Designing a minibinder against ubiquitin carboxyl-terminal hydrolase 16

The target is ubiquitin carboxyl-terminal hydrolase 16, with the sequence: GSHMPVCRHIRKGLEQGNLKKALVNVEWNICQDCKTDNKVKDKAEEETEEKPSVWLCLKCGHQGCGRNSQEQHALKHYLTPRSEPHCLVLSLDNWSVWCYVCDNEVQYCSSNQLGQVVDYVRKQAS

The starting design, our first reference, is: QRRERRAEIIEWVLDRMEENIAYLRELVDEGLVSEEAFERYRDFMRELQALFRDEARDMSDEEYEAAIRRFARITREYYEIMDEAEERAERQ

Computed backbone of the complex, before any changes:
Amino acid sequence: GSHMPVCRHIRKGLEQGNLKKALVNVEWNICQDCKTDNKVKDKAEEETEEKPSVWLCLKCGHQGCGRNSQEQHALKHYLTPRSEPHCLVLSLDNWSVWCYVCDNEVQYCSSNQLGQVVDYVRKQAS
Amino acid sequence: QRRERRAEIIEWVLDRMEENIAYLRELVDEGLVSEEAFERYRDFMRELQALFRDEARDMSDEEYEAAIRRFARITREYYEIMDEAEERAERQ
């Protein structure tokens, strides 16, 4: 294929139907994988780590912690082999979109569909 | 401890890369991925396995971050190969 100036992975990394299903009654702003490992107590008994950023997979709705934590569950989610990549993640802190395949931020103006999905998620998370 | 968690993550990632190999092999058998592309990916993955198999327990923060970036890069290569395979399938 030809070289494109925008992310070529929006179609494969974004699935509105699966996303909408996953977000019904979801607990927002938590890493689901860390939740299964965390105790009820606060972080006093573990290595001190500020609340990590949480990233939402736009393919399936997985919420994983970002690069400011040692677990990096959002990255692990991308690294899980699949037929199509779960490569687009949305920051629940600042609403930026990252593509792991491009290794770069994705601009909303590159896709009306992406912008609409981000707006939808922001409404659901508020 | 942090060192133990890093070793577990590295081992987990290496296991996932083996699953990538198995999937790419199927695409080679279907004529959608060349033997050369498959072999380059496999050789790169074997290099990563050799580098990290015995040393994951004692990585510095910098070494660990570099390892994770290498794993992300080889996964990017996997999906670039998959993109080309899809384009080839469309033309056939």

All structures and outcomes here come from computer prediction, not from laboratory measurement.

Step 1 is A72S, in the binder's helix 3, and predicted binding is unchanged. Alanine only grazes target L75, Y78 and L79, and serine, little larger, does the same. The binder shifts: its W12 moves from target K76 to P81, and its D83 gains a hydrogen bond to target H9, for no net benefit.

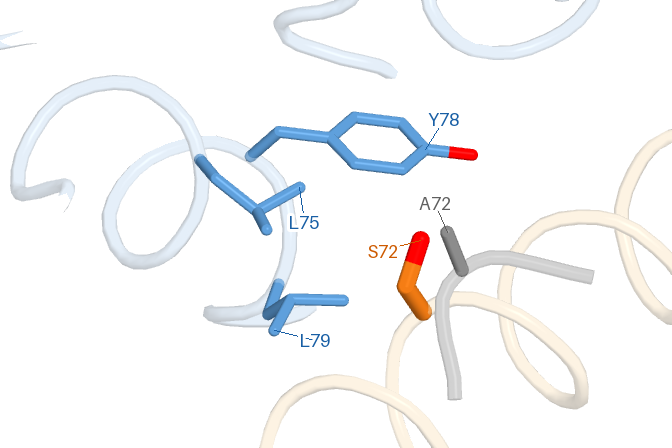
A72S beside target L75, Y78 and L79, with the old side chain gray, the new one orange and target residues blue. These views use one predicted model apiece and draw its polar contacts as dashes; some don't hold up in repeat predictions, and the text doesn't count them.

Step 2, Y23D + Y64H, also leaves computed binding about where it was. In helix 1, Y23 brushes target R82, while aspartate makes no lasting contact. In helix 3, Y64 skims target Q70 and Q72, and histidine only Q70. Neither tyrosine seems to contribute much, and the starting design remains the reference.

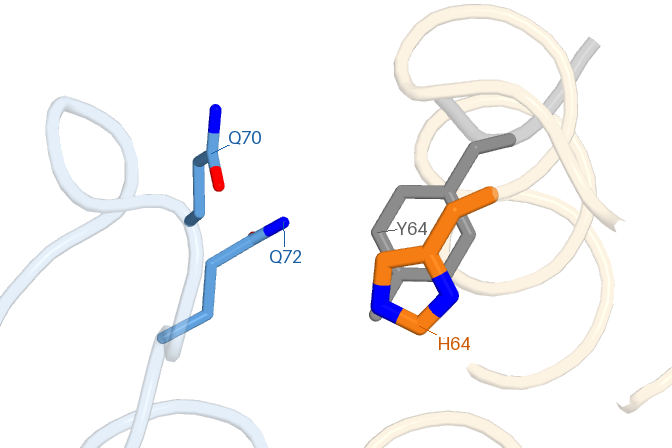
Y64H near target Q70 and Q72.

Step 3, R2Y + E87K, is predicted to impair binding. In the reference, R2 at the start of helix 1 rests against target Q70, and E87 in helix 3 lies at the edge of target R8. The variant cannot be placed reliably, so its contacts are unknown. A lysine near R8 could be repelled, but either swap may be responsible.

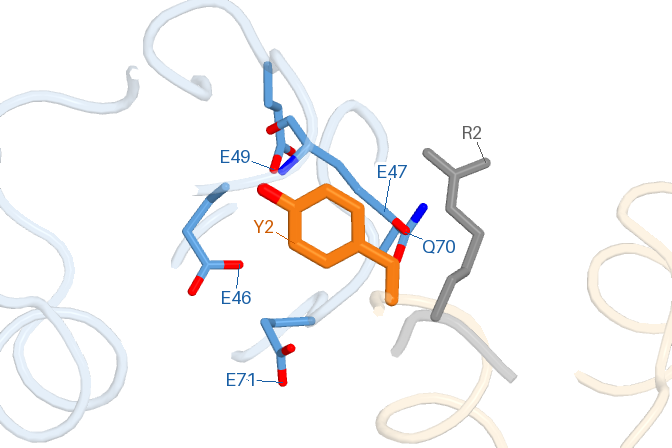
R2Y overlaid on the reference pose, with target E46, E47, E49, Q70 and E71.

With step 4, R16Y + N20H, computed binding goes down. Both positions face target P81 from helix 1, R16 lying against it and N20 just reaching it. Rings can stack well on proline, but this variant has no dependable docking position, so contacts cannot explain the loss.

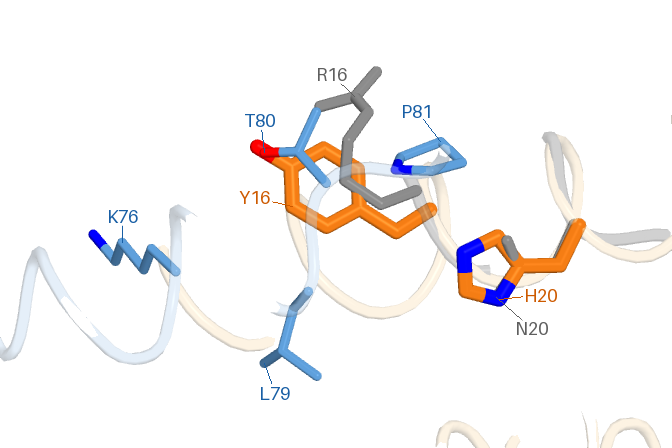
R16Y + N20H near target K76, L79, T80 and P81.

In step 5, R16Q + Y79L, the modelled interaction gets much weaker. Besides R16's contact with target P81, the reference has binder Y79, in helix 3, nestled against target Y78 and P85 and hydrogen-bonded to the backbone of R82. The variant's placement is uncertain. Leucine lacks both the ring and the hydroxyl, a plausible cause, though R16Q may share the blame.

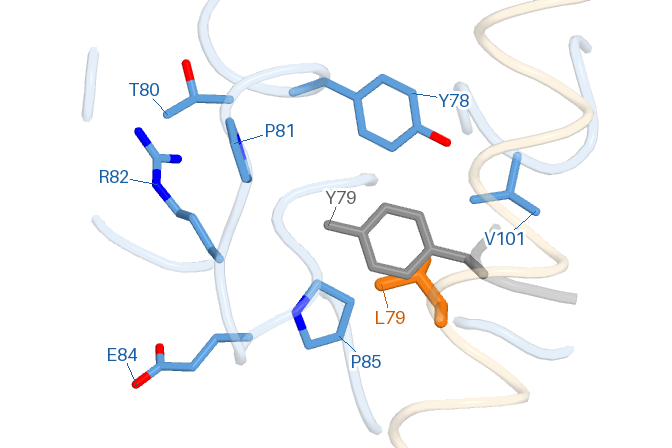
Y79L among target Y78, P81, R82, P85 and V101.

Step 6 is E87S alone, and predicted binding holds steady. Serine gives up the glutamate's marginal contact with target R8, and as the binder shifts, its R2 leaves target Q70. Neither contact appears essential here.

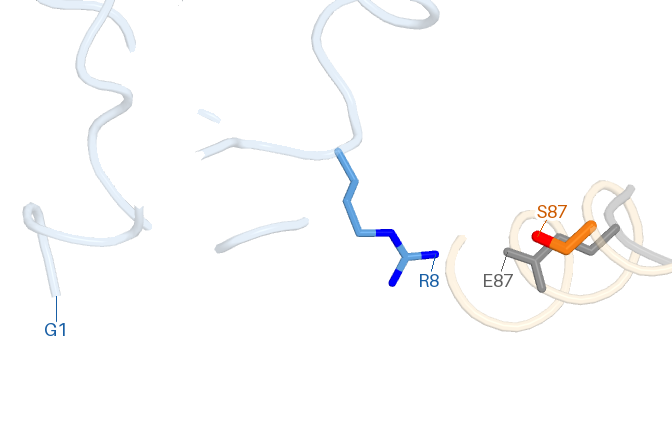
E87S with target G1 and R8.

Step 7 combines R2H + N20E, and predicted binding is reduced. The swaps replace the arginine beside target Q70 and the asparagine near target P81, and no trustworthy pose emerges to explain the result. Both positions have now figured in two losses, always with a companion swap. The starting design is still the reference.

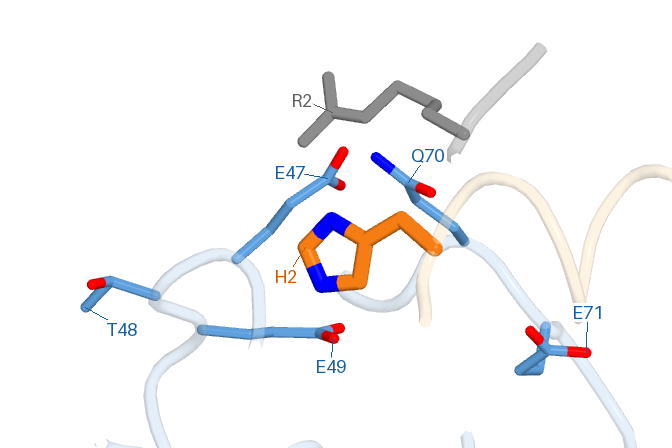
R2H overlaid on the reference pose, with target E47, T48, E49, Q70 and E71.

Step 8, V13I + Y64H, is predicted to improve binding. In helix 1, V13 hardly reaches target L79, whereas isoleucine, one carbon larger, packs against it. The binder shifts, and H64 lightly touches target Q70 and K76. Since Y64H brought no gain in step 2, better hydrophobic contact from I13 is the likelier cause, although neither swap is tested alone. Both enter the new reference.

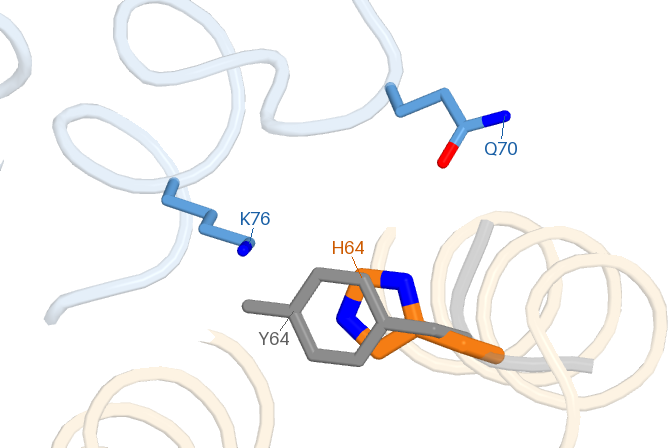
Y64H with target Q70 and K76, the old binder overlaid on the new pose.

For step 9, T75I + Y79W, computed binding goes down sharply. In helix 3, isoleucine keeps the threonine's contacts with target Y78 and L79. Tryptophan keeps the tyrosine's contacts with target Y78, P85 and V101 and adds E84, but loses the hydrogen bond to the R82 backbone. Together with step 5, this suggests that the site needs tyrosine's hydroxyl as well as a ring, though T75I may also cost something.

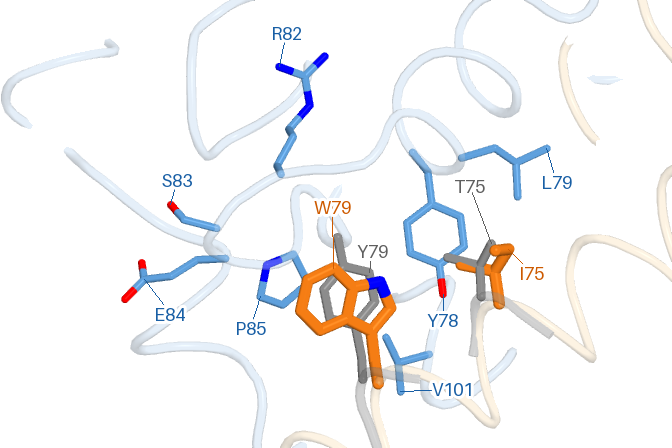
T75I + Y79W with target Y78, L79, R82, E84, P85 and V101.

Step 10 is R5N, and the modelled interaction gets weaker. In the current reference, this helix 1 arginine lies against target D37 and forms a salt bridge with it. Short, neutral asparagine holds no contact, and binder F71 also slips off target L79. Either loss could matter in this setting, and R5 stays.

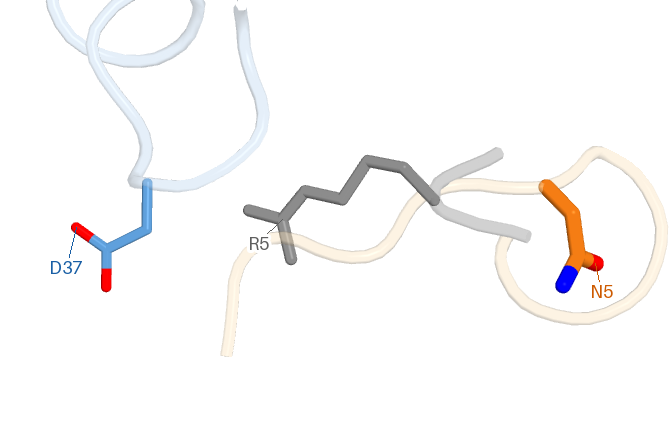
R5N and target D37.

At step 11, F71M, computed binding goes up. Both side chains pack on target L79 from helix 3, so the difference shows elsewhere: binder I13 gains target K76, binder M17 gains target P81, and binder H64 gains target E71. Flexible methionine may let both helices settle more closely than a rigid ring allows. This variant becomes the reference.

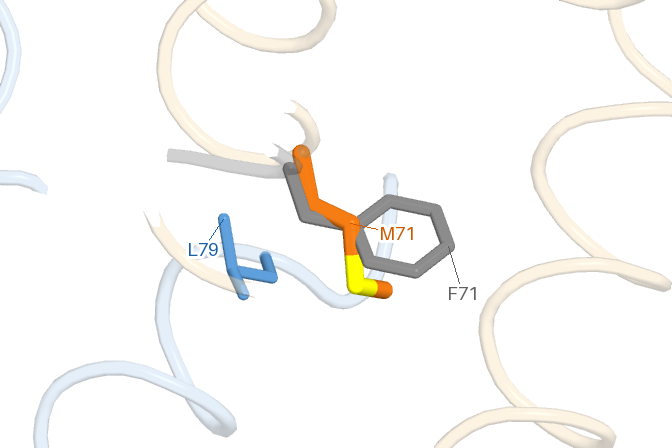
F71M against target L79.

After step 12, R6M + R76K, predicted binding is greatly reduced. Binder R6, in helix 1, forms a salt bridge with target E71, while methionine merely brushes target K76. In helix 3, lysine trades the arginine's packing on target V101 for a hydrogen bond to its backbone. Binder R2, I13 and M17 lose packing too. Removing the charge at position 6 may loosen helix 1, but the swaps are not separated.

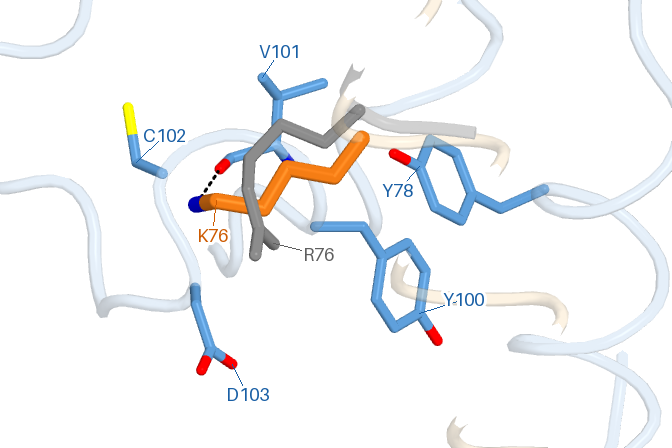
R76K beside target Y78, Y100, V101, C102 and D103.

Step 13, R2M + D61N, is predicted to impair binding severely. R2 now hydrogen-bonds to target Q70 and rests on target E71, and methionine does neither. At position 61 in helix 3, both side chains only graze target Q70. The contacts that I13, M17 and H64 gained in step 11 disappear. R2M is the stronger suspect, since every replacement of R2 accompanies a loss, though none is made alone.

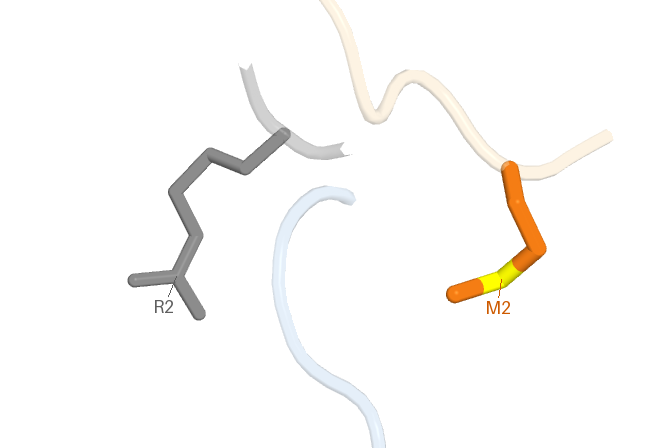
R2M, with the old binder overlaid on the new pose and no target residue near enough to draw.

With step 14, I68L + A72Y, the modelled interaction gets stronger. In helix 3, leucine extends the isoleucine's contact with target L75 to Q72 and K76. Where alanine scarcely met target L79, tyrosine packs against target L75, Y78, Y100 and D103, hydrogen-bonding to D103 and the Y100 backbone. Binder M17 gains target L79, and binder R76 exchanges packing on target V101 for a backbone hydrogen bond. Tyrosine seems to fill space that serine could not reach in step 1, but the gain belongs to the pair, and both join the reference.

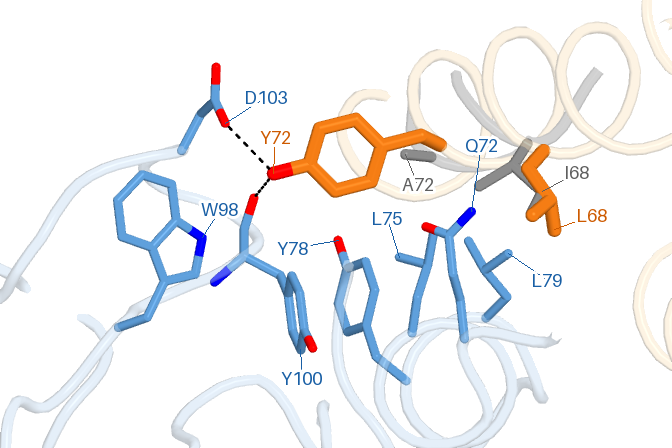
I68L + A72Y with target Q72, L75, Y78, Y100 and D103.

Step 15, Q49D + D61P, makes no real difference to predicted binding. Position 49, in helix 2, has no lasting target contact either way, and proline loses only a glancing one with target Q70. Elsewhere, binder I9 gains target K76, binder R6 comes near that same positive charge, M17 leaves target L79, and E86 loses its salt bridge to target R11. The changes seem minor or offsetting, and the reference stands.

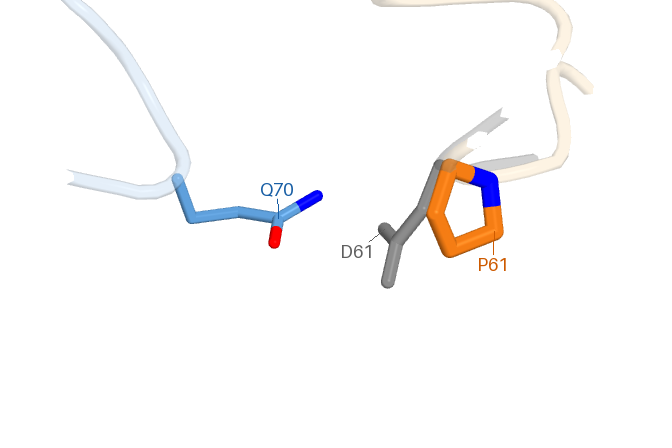
D61P near target Q70.

Step 16 is T75K, and computed binding goes down steeply. Lysine still contacts target Y78 and L79, but binder Y79 loses its hydrogen bond to the target R82 backbone, L68 leaves target L75, and R5 loses packing on target D37. A long, charged side chain probably fits poorly on this hydrophobic patch and displaces its neighbours.

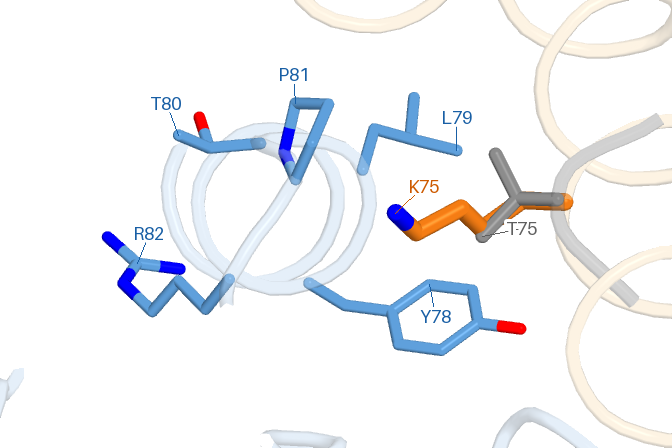
T75K with target Y78, L79, T80, P81 and R82.

In step 17, R5N + E65G, predicted binding is essentially unchanged. The salt bridge to target D37 goes, as does the hydrogen bond from E65, in helix 3, to target Q72. Binder R2 also leaves target E71, and M17 leaves target L79. The contacts do not explain why R5N is tolerated now but not in step 10. Perhaps the added contacts of helix 3 make it dispensable, or E65G compensates. Neither swap is kept.

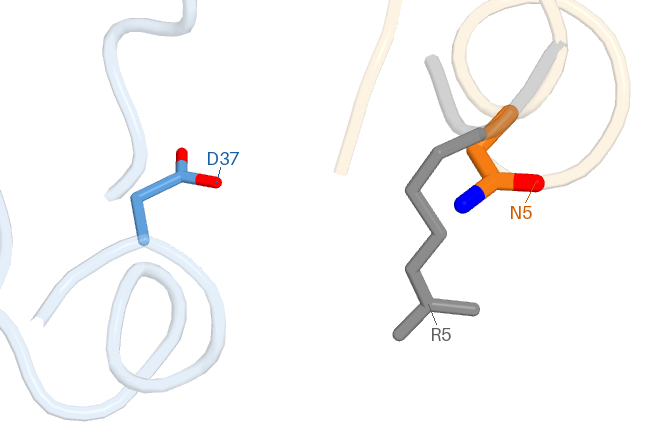
R5N and target D37.

Step 18, T75K + E87D, makes the modelled interaction far weaker. Lysine again sits on target Y78 and L79, and binder Y79 again loses its backbone hydrogen bond. The shorter aspartate drops the salt bridge that E87 now makes to target R8, while binder D83 and E86 lose theirs to target K12 and R11. Step 16 shows that T75K alone suffices for a large predicted loss, so the cost of E87D is unclear.

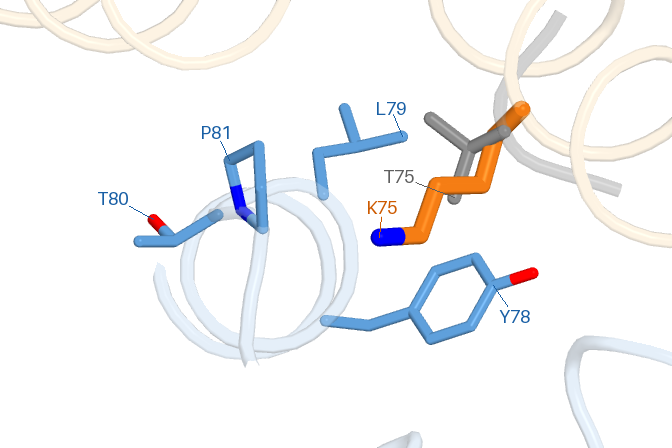
T75K with target Y78, L79, T80 and P81.

The best design is that of step 14, carrying V13I + Y64H + I68L + F71M + A72Y. Its predicted binding is greatly improved over the start, and its interface is modelled with confidence.

Its sequence is: QRRERRAEIIEWILDRMEENIAYLRELVDEGLVSEEAFERYRDFMRELQALFRDEARDMSDEEHEAALRRMYRITREYYEIMDEAEERAERQ

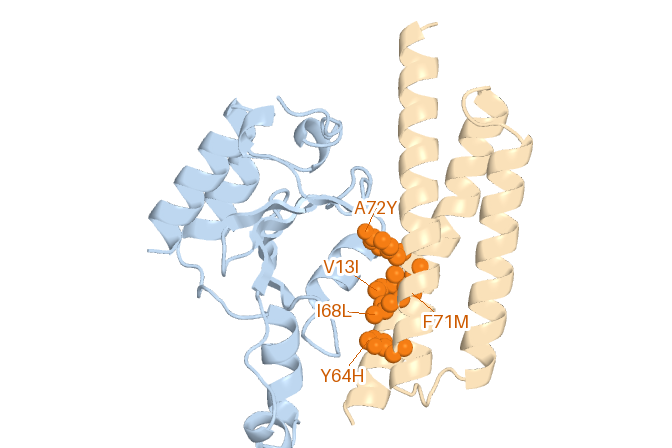
The final complex, with the target pale blue, the binder pale orange and side chains that differ from the start as orange spheres.

The predictions favor a binder that covers target L75, Y78, L79 and P81 from helices 1 and 3. Aliphatic side chains suit binder positions 13, 17, 68 and 71, with methionine preferred to phenylalanine at 71. Beside them, the favored design has two tyrosines that both pack and hydrogen-bond: Y72 reaches target Y100 and D103, and Y79 reaches the target R82 backbone. Position 75, between them, appears best left as a small, uncharged threonine.

Around this core, the predictions favor complementary charges. Binder R2 and R6 face target E71, R5 faces target D37, and binder D83, E86 and E87 face target K12, R11 and R8. Some of these pairings can be lost at little computed cost, so they seem secondary to the core.

The clearest thing to avoid is lysine at binder position 75. Replacing binder Y79, R2, R6, R16, N20 or R76 also accompanies weaker predicted binding, although that evidence comes entirely from paired swaps.